The starting design was a 70-residue helical minibinder, modelled against a TetR family transcriptional regulator C-terminal domain-containing protein from Gammaproteobacteria.

Target sequence: MENLRVQSSSPVEALKGFIKQVVIDSQNEAPSCMCMLAKTVAELTDDQPELLSVAKNALKSVEDQFAQLIVEAQKKEEIDKSKDPQELARFLQIQITGLRVYAKTSDDNDPLEKMIDELFDHHPFQ

Starting binder sequence: SNEEKTIRQLNIIDALLLIKLFSAIIKRFQRKAKGTSSKKEIAAHERAIAKYTRLIAETEAEIAELKAMS

Modelled complex:
């Protein structure tokens, strides 16, 4: 299995870049892992507990990757060291899901881009 | 840049997870097709299987492209 290697000089800037790609990138014909996770949980697991288990494990794997970057951001003092990186990763994953849905209804992505740029400047990351 | 390399690694990991999810979805539709005698439902499940099979192939191509960029 592929493992994340954190070598970023700014883990927060890497996170912002990834979030913008997932939320704002207009190549929406190819599904994203987060989009398919939300769809799977909402629509496809009603009669297949094994499918739900696969979706939950994938979600946890994505959260673990975010948590690794958040720990590196805490080391670089970009994110409050006293915060739980796993809780922050979960918060971030929930925010990305909402932002992606909202972006599909928006005619102008400038407000979303600004929101993502400022995301790490506020509670719960500070 | 190091940030771009990190983003590519995240995309590769997400794509690998996505392939696992598509494979599980295919198994779901295979089971549903096995459990019904309706030709209409069987055809719908087979179309879904074909869709996710194509998505796996496309995702594998994306992973190869991302790895070639490193």
């Amino acid at each position: 299995m592929e493992n994340l290697r954190v070598q970023s000089s700014s883990p927060v800037e890497a996170l912002k870049g990834f979030i913008k790609q997932v939320v704002i990138d207009s190549q929406n014909e190819a599904p994203s892992c987060m989009c398919m996770l939300a769809k799977t949980v909402a629509e496809l697991t009603d009669d297949q507990p094994e499918l739900l288990s696969v979706a939950k494990n994938a979600l946890k794997s994505v959260e673990d990757q975010f948590a690794q970057l958040i720990v590196e951001a805490q080391k670089k003092e970009e994110i409050d060291k006293s915060k739980d990186p796993q809780e922050l990763a979960r918060f971030l994953q929930i925010q990305i899901t909402g932002l992606r849905v909202y972006a599909k209804t928006s005619d102008d992505n400038d407000p979303l881009e600004k929101m993502i740029d400022e995301l790490f400047d506020h509670h719960p990351f500070q | 840049s190091n940030e771009e390399k990190t983003i590519r690694q995240l995309n590769i990991i997400d794509a690998l997870l996505l392939i696992k999810l598509f494979s599980a979805i295919i198994k779901r539709f295979q089971r549903k097709a096995k459990g019904t005698s309706s030709k209409k439902e069987i055809a719908a499940h087979e179309r879904a299987i074909a869709k996710y099979t194509r998505l796996i192939a496309e995702t594998e191509a994306e992973i190869a492209e991302l790895k070639a960029m490193s």

The binder's long first helix made nearly all the contacts. Near its beginning, Glu3 hydrogen-bonded to the target's loop at Ser9 and Ser10. In the middle, Ile7, Leu10, Leu18 and Leu21 lay against a largely nonpolar target surface that included Phe18, Cys33, Met36 and Leu37. At the far end, basic side chains met the target's Asp47 and Glu50.

All structures and binding effects described here were computed, and none was measured. Each trial made swaps in the binder and was compared with the reference, the best design up to that point.

## Trial 1: Positions 28 and 29

Arg28 to Tyr was paired with Phe29 to Tyr. Arg28 had formed a salt bridge with the target's Asp47, hydrogen-bonded to the Leu44 backbone and rested against Leu44, Gln48 and Leu51. Phe29 had no lasting contact.

The pair outperformed the starting design in silico and became the reference. Tyr28 lay against target Gln48, Glu50 and Leu51, while Tyr29 only grazed Gln48. A broad ring may cover this patch well enough to repay the lost salt bridge, though neither swap was tested alone.

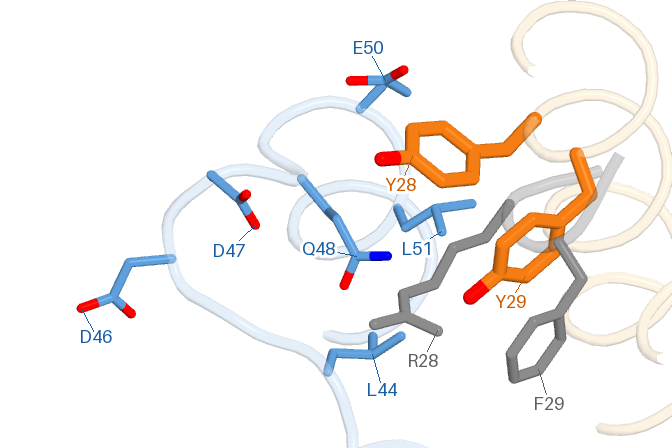
Arg28 to Tyr and Phe29 to Tyr near target Asp47, Gln48, Glu50 and Leu51, with old side chains in gray, new ones in orange and target residues in blue. Throughout, dashed lines are the polar contacts of just the one model drawn; the description keeps to bonds found in a majority of the models.

## Trial 2: Positions 14 and 22

The swaps were Asp14 to Val and Phe22 to Ala. In the reference, Asp14 touched the target's Cys33 and Phe22 touched its Thr40.

The change was computed to be favorable, and both swaps joined the two tyrosines in a new reference. Val14 reached target Met34 and Leu37 as well as Cys33, Ala22 made no lasting contact, and Tyr29 gained a hydrogen bond to target Gln48. Burying a carboxylate among nonpolar groups is costly, so removing Asp14's charge plausibly helped, although Ala22 may have contributed.

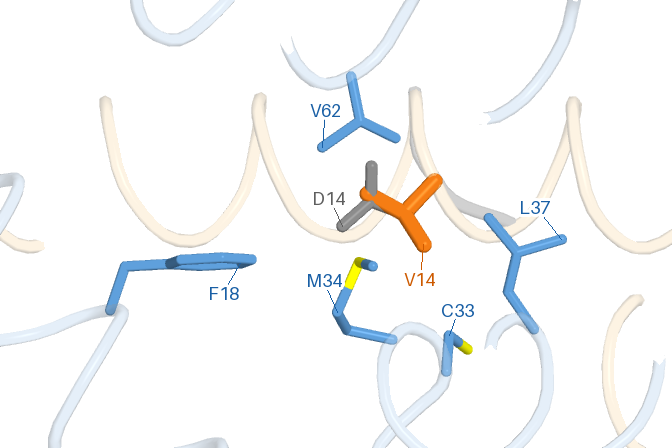
Asp14 to Val among target Phe18, Cys33, Met34, Leu37 and Val62.

## Trial 3: Positions 16 and 62

Leu16 to Phe came with Glu62 to Gln. Leu16 had no regular contact with the target, and Glu62, on the second helix, only brushed target Cys33.

This variant underperformed by a wide margin in silico and was dropped. The binder sat differently, with Phe16 against target Leu4, Phe18, Gln21, Val22 and Ala30, and Gln62 free of the target. The new ring may have encouraged a competing, poorer arrangement.

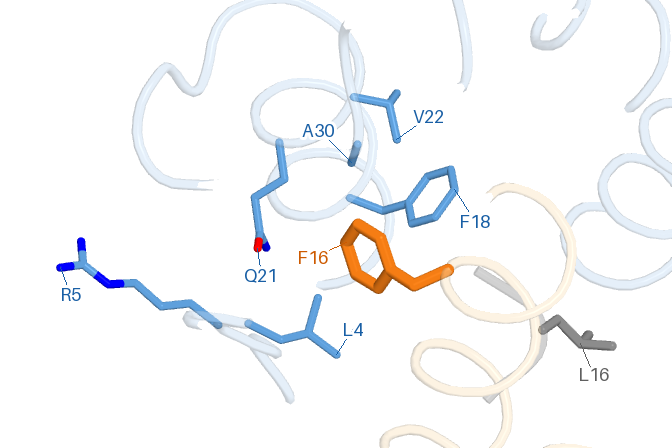
Leu16 to Phe in the superimposed designs, near target Leu4, Phe18, Gln21, Val22 and Ala30.

## Trial 4: Positions 11 and 24

This trial combined Asn11 to Tyr and Ala24 to Tyr. Asn11 had touched the target's Phe18 and hydrogen-bonded to its Gln21, while Ala24 rested on its Val54.

The swaps were computed to be unfavorable, so the reference stayed. Tyr11 spread over target Phe18, Gln21, Val22, Ser32 and Cys33, trading the Gln21 hydrogen bond for one to the Cys33 backbone. Tyr24 added target Leu51. However, the binder's Leu10 lost target Leu69 and Val14 lost Leu37, suggesting that the extra bulk disturbed the existing fit.

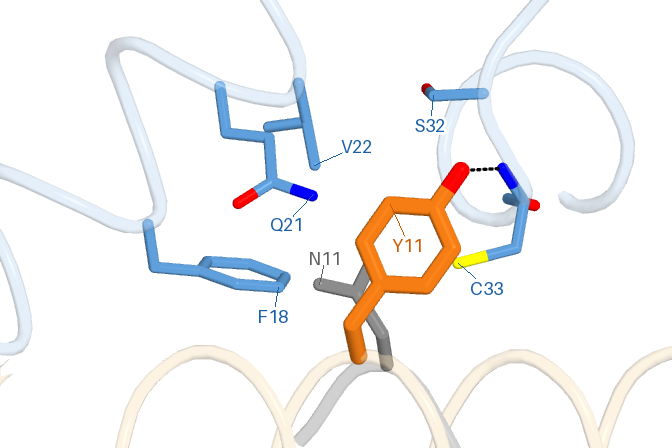
Asn11 to Tyr beside target Phe18, Gln21, Val22, Ser32 and Cys33.

## Trial 5: Positions 54 and 57

Arg54 to Lys and Ala57 to Lys changed second-helix residues that had no consistent contact with the target.

The computed effect was neutral, and neither was kept. The lysines also stayed clear of the target, which probably explains why the added charge mattered little.

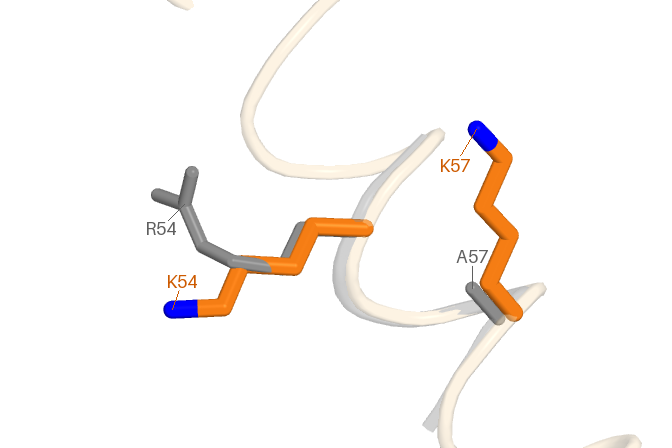
Arg54 to Lys and Ala57 to Lys, with no target residue near enough to draw.

## Trial 6: Positions 15 and 67

Ala15 to Leu was tried with Lys67 to Arg. Ala15 touched the target's Cys33, and Lys67 had no lasting partner in the reference.

In silico the variant was about level with the reference, which was retained. Leu15 still touched only Cys33, and Arg67 formed a salt bridge with target Glu2. Such a pair near a chain end may be too mobile and solvated to add much.

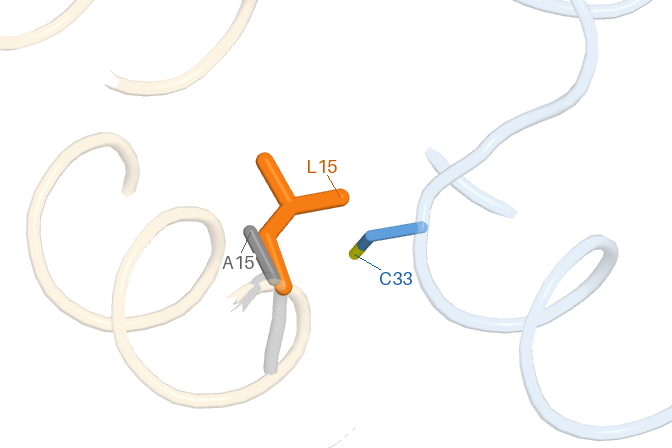
Ala15 to Leu next to target Cys33.

## Trial 7: Positions 2 and 52

Next came Asn2 to Arg and Tyr52 to Arg. Asn2 skimmed the target's loop from Gln7 to Ser9, and Tyr52 hydrogen-bonded to its Glu43.

No clear difference was computed, and the reference held. Arg2 leaned on target Ser8, while Arg52 made a salt bridge with Glu43. One polar link to that glutamate apparently served about as well as another.

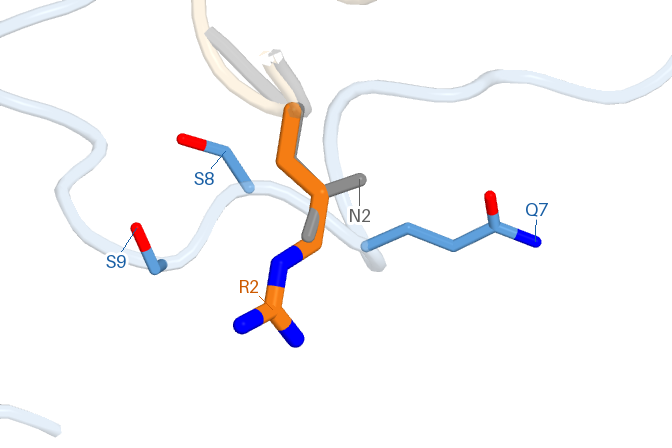
Asn2 to Arg beside target Gln7, Ser8 and Ser9.

## Trial 8: Positions 6 and 20

Thr6 to Trp accompanied Lys20 to Met. Thr6 had nestled against the target's Ala14 and Leu69, whereas Lys20 hardly reached its Val54.

The pair was computed to be strongly unfavorable and was discarded. The variant could not be placed reliably on the target, so its contacts are unknown. Tryptophan may simply be too large for the space threonine occupied, but a role for Met20 cannot be excluded.

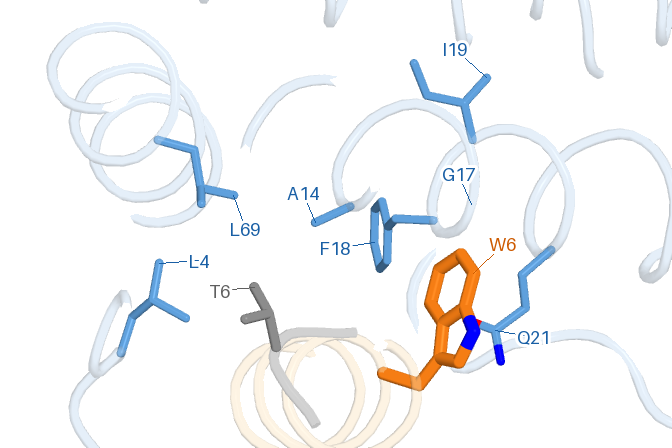
Thr6 to Trp, overlaid on the reference near target Leu4, Ala14, Gly17, Phe18 and Leu69.

## Trial 9: Positions 3 and 55

The swaps here were Glu3 to Asp and Leu55 to Phe. Glu3 had hydrogen-bonded to the target's Ser8, Ser9 and Ser10 backbone and lain against Glu13 and Ala14. Leu55 made only glancing contact with target Met36 and Thr40.

In silico the variant underperformed badly, leaving the reference in place. Asp3 still bonded to the serine loop but no longer lay against Glu13 or Ala14. Phe55 pressed on target Pro31 and Met36, while the binder's Val14 lost Met34 and Leu37. The ring may have levered the first helix away from that patch, though this trial alone could not separate the swaps.

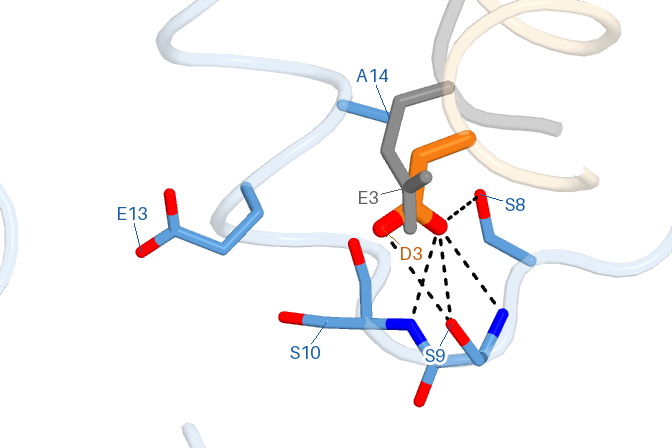
Glu3 to Asp at target Ser8, Ser9, Ser10, Glu13 and Ala14.

## Trial 10: Positions 17 and 24

Leu17 to Met was combined with Ala24 to Ser. Leu17 lay on the target's Ala58 and Ser61, and Ala24 on its Val54.

The computed result was essentially unchanged, so neither was adopted. Both new residues kept the same partners, probably because they were close in size to those they replaced.

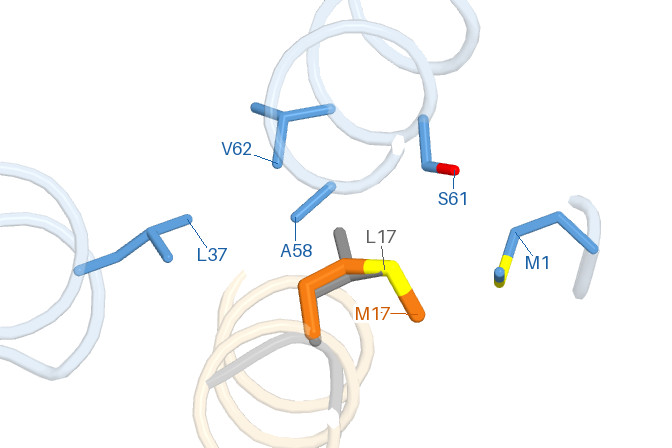
Leu17 to Met near target Leu37, Ala58, Ser61 and Val62.

## Trial 11: Positions 3 and 51

Glu3 to Asp returned, now with Lys51 to Arg. Glu3 held the target's serine loop, and Lys51 formed a salt bridge with target Glu43.

This version roughly matched the reference in silico and was not carried forward. Asp3 lost the loop hydrogen bonds and touched only target Ala14. Arg51 kept the salt bridge but approached the like-charged target Lys39. Since Asp3 was tolerated here, Phe55 became the likelier cause of the loss in trial 9.

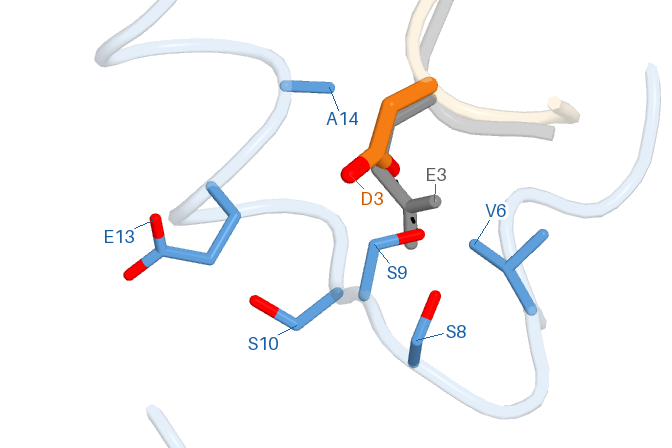
Glu3 to Asp near target Val6, Ser8, Ser9, Ser10, Glu13 and Ala14.

## Trial 12: Positions 2 and 51

Asn2 to Lys and Lys51 to Ala replaced, respectively, a residue at the edge of the target's serine loop and a salt-bridge partner of its Glu43.

Their combined effect was computed to be negligible, and the reference remained. Lys2 touched target Gln7, while Ala51 had no lasting contact. The lost salt bridge therefore seemed dispensable, perhaps because water competes well for exposed charges.

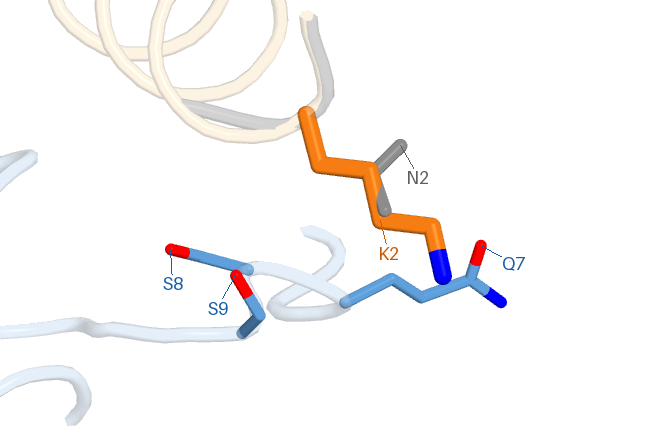
Asn2 to Lys beside target Gln7, Ser8 and Ser9.

## Trial 13: Positions 3 and 55

Glu3 to Arg was paired with Leu55 to Gln. Glu3 had bonded to the target's serine loop beside Glu13 and Ala14, and Leu55 had grazed target Met36 and Thr40.

A strongly unfavorable effect was computed, and the swaps were set aside. The binder adopted another orientation, in which neither new residue held the target. Arginine cannot accept hydrogen bonds as a carboxylate does and may not fit there, while a polar Gln55 could have unsettled the binder's own packing. Either could account for the result.

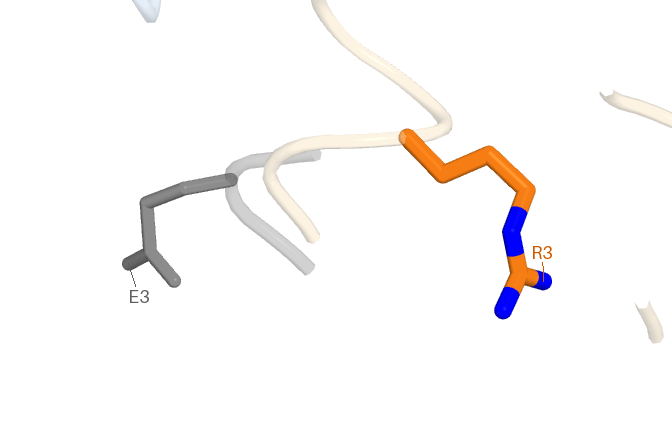
Glu3 to Arg in the superimposed designs, with no target residue near enough to draw.

## Trial 14: Positions 14 and 17

Val14 to Thr came with Leu17 to Asn. Val14 sat against the target's Cys33, Met34 and Leu37, and Leu17 against its Ala58 and Ser61.

The variant neither outperformed nor underperformed appreciably in silico, and it was not kept. Thr14 retained valine's partners and added target Val62. Asn17 stayed on Ala58 and hydrogen-bonded to Ser61, perhaps offsetting its lost nonpolar surface. Threonine shares valine's branched shape, suggesting that position 14 accepts some polarity without charge.

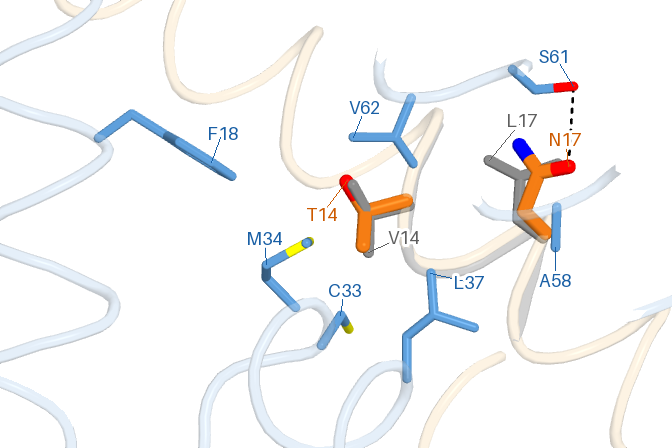
Val14 to Thr and Leu17 to Asn near target Cys33, Met34, Leu37, Ala58, Ser61 and Val62.

## Trial 15: Positions 2 and 14

The swaps were Asn2 to Met, where the binder skimmed the target's serine loop, and Val14 to Ile, where it met target Cys33, Met34 and Leu37.

The computed outcome was again about even, and the reference stood. Met2 touched target Gln7. Ile14 kept valine's contacts and reached target Phe18, but the binder's Asn11 lost its contact with that ring, so one contact may merely have replaced another.

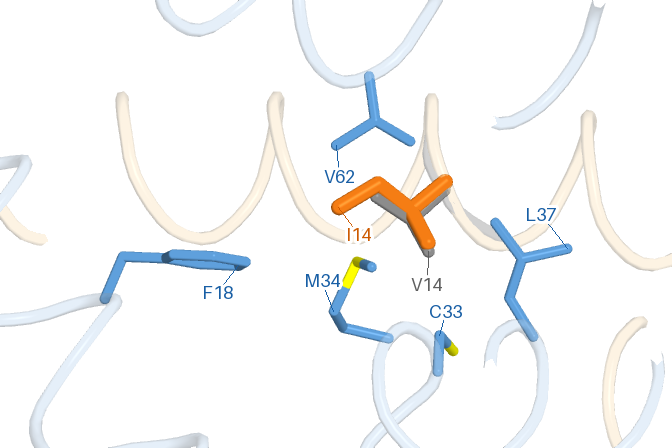
Val14 to Ile among target Phe18, Cys33, Met34, Leu37 and Val62.

## Trial 16: Positions 16 and 55

Leu16 to Pro was tried with Leu55 to Trp. Leu16 had no regular target contact, and Leu55 lightly touched target Met36 and Thr40.

The variant underperformed severely in silico and was rejected. Pro16 stayed off the target, while Trp55 lay against target Pro31 and Met36 and hydrogen-bonded to the Pro31 backbone. The binder's Val14 lost Cys33, Met34 and Leu37. This echoed Phe55 and suggests wedging by a large ring, although proline could also have distorted the first helix.

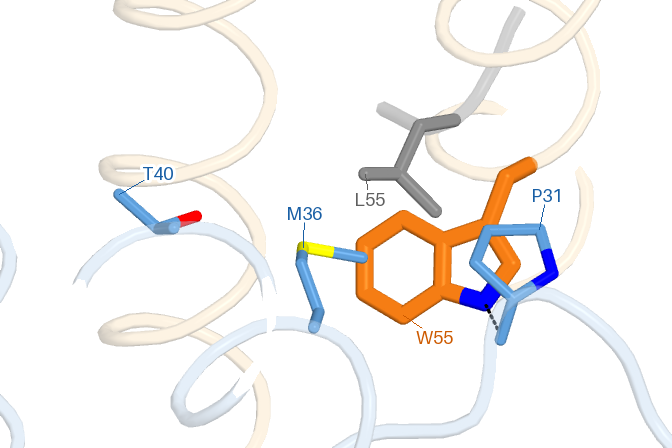
Leu55 to Trp near target Pro31, Met36 and Thr40.

## The resulting design and what the target wants

The best design was the reference from trial 2, carrying Asp14 to Val, Phe22 to Ala, Arg28 to Tyr and Phe29 to Tyr. It far outperformed the start in silico, and its interface was predicted with confidence.

Final binder sequence: SNEEKTIRQLNIIVALLLIKLASAIIKYYQRKAKGTSSKKEIAAHERAIAKYTRLIAETEAEIAELKAMS

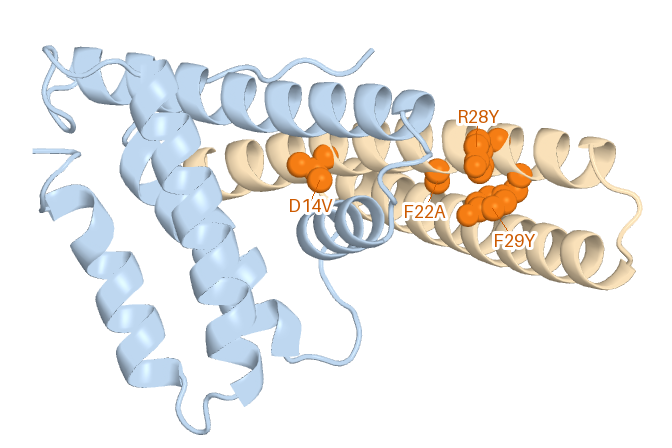
The whole final complex, with the target in pale blue, the binder in pale orange and side chains that differ from the start as orange spheres.

The predictions favored a long helix with a mostly nonpolar face. Binder Ile7 and Leu10 covered target Phe18, Leu18 met Met36 and Leu37, Leu21 met Thr40, Val54 and Ala55, and Ile25 met Leu44 and Leu51. These residues were never swapped, so their importance rests on contacts alone. Position 14 suited an uncharged, branched side chain against target Cys33, Met34 and Leu37, with Val, Thr and Ile all appearing in comparable designs. Tyrosines at 28 and 29 were favored as a pair near target Gln48 and Leu51.

The models also supported keeping an acidic residue at binder position 3 by the serine loop, a compact one at 6, Asn11 facing target Gln21, and a small residue at 24. Position 17 accepted Leu, Met or Asn. Changes at 2, 15, 51, 52, 54, 57 and 67, including new salt bridges, brought no clear predicted gain.

The predictions argued against Trp6, Arg3, tyrosines at 11 and 24 together, Phe or Pro at 16, and Phe, Trp or Gln at 55, though each was tested alongside another swap. Above all, they disfavored added bulk that made new contacts while loosening the first helix from the target's nonpolar patch around Met34 and Leu37.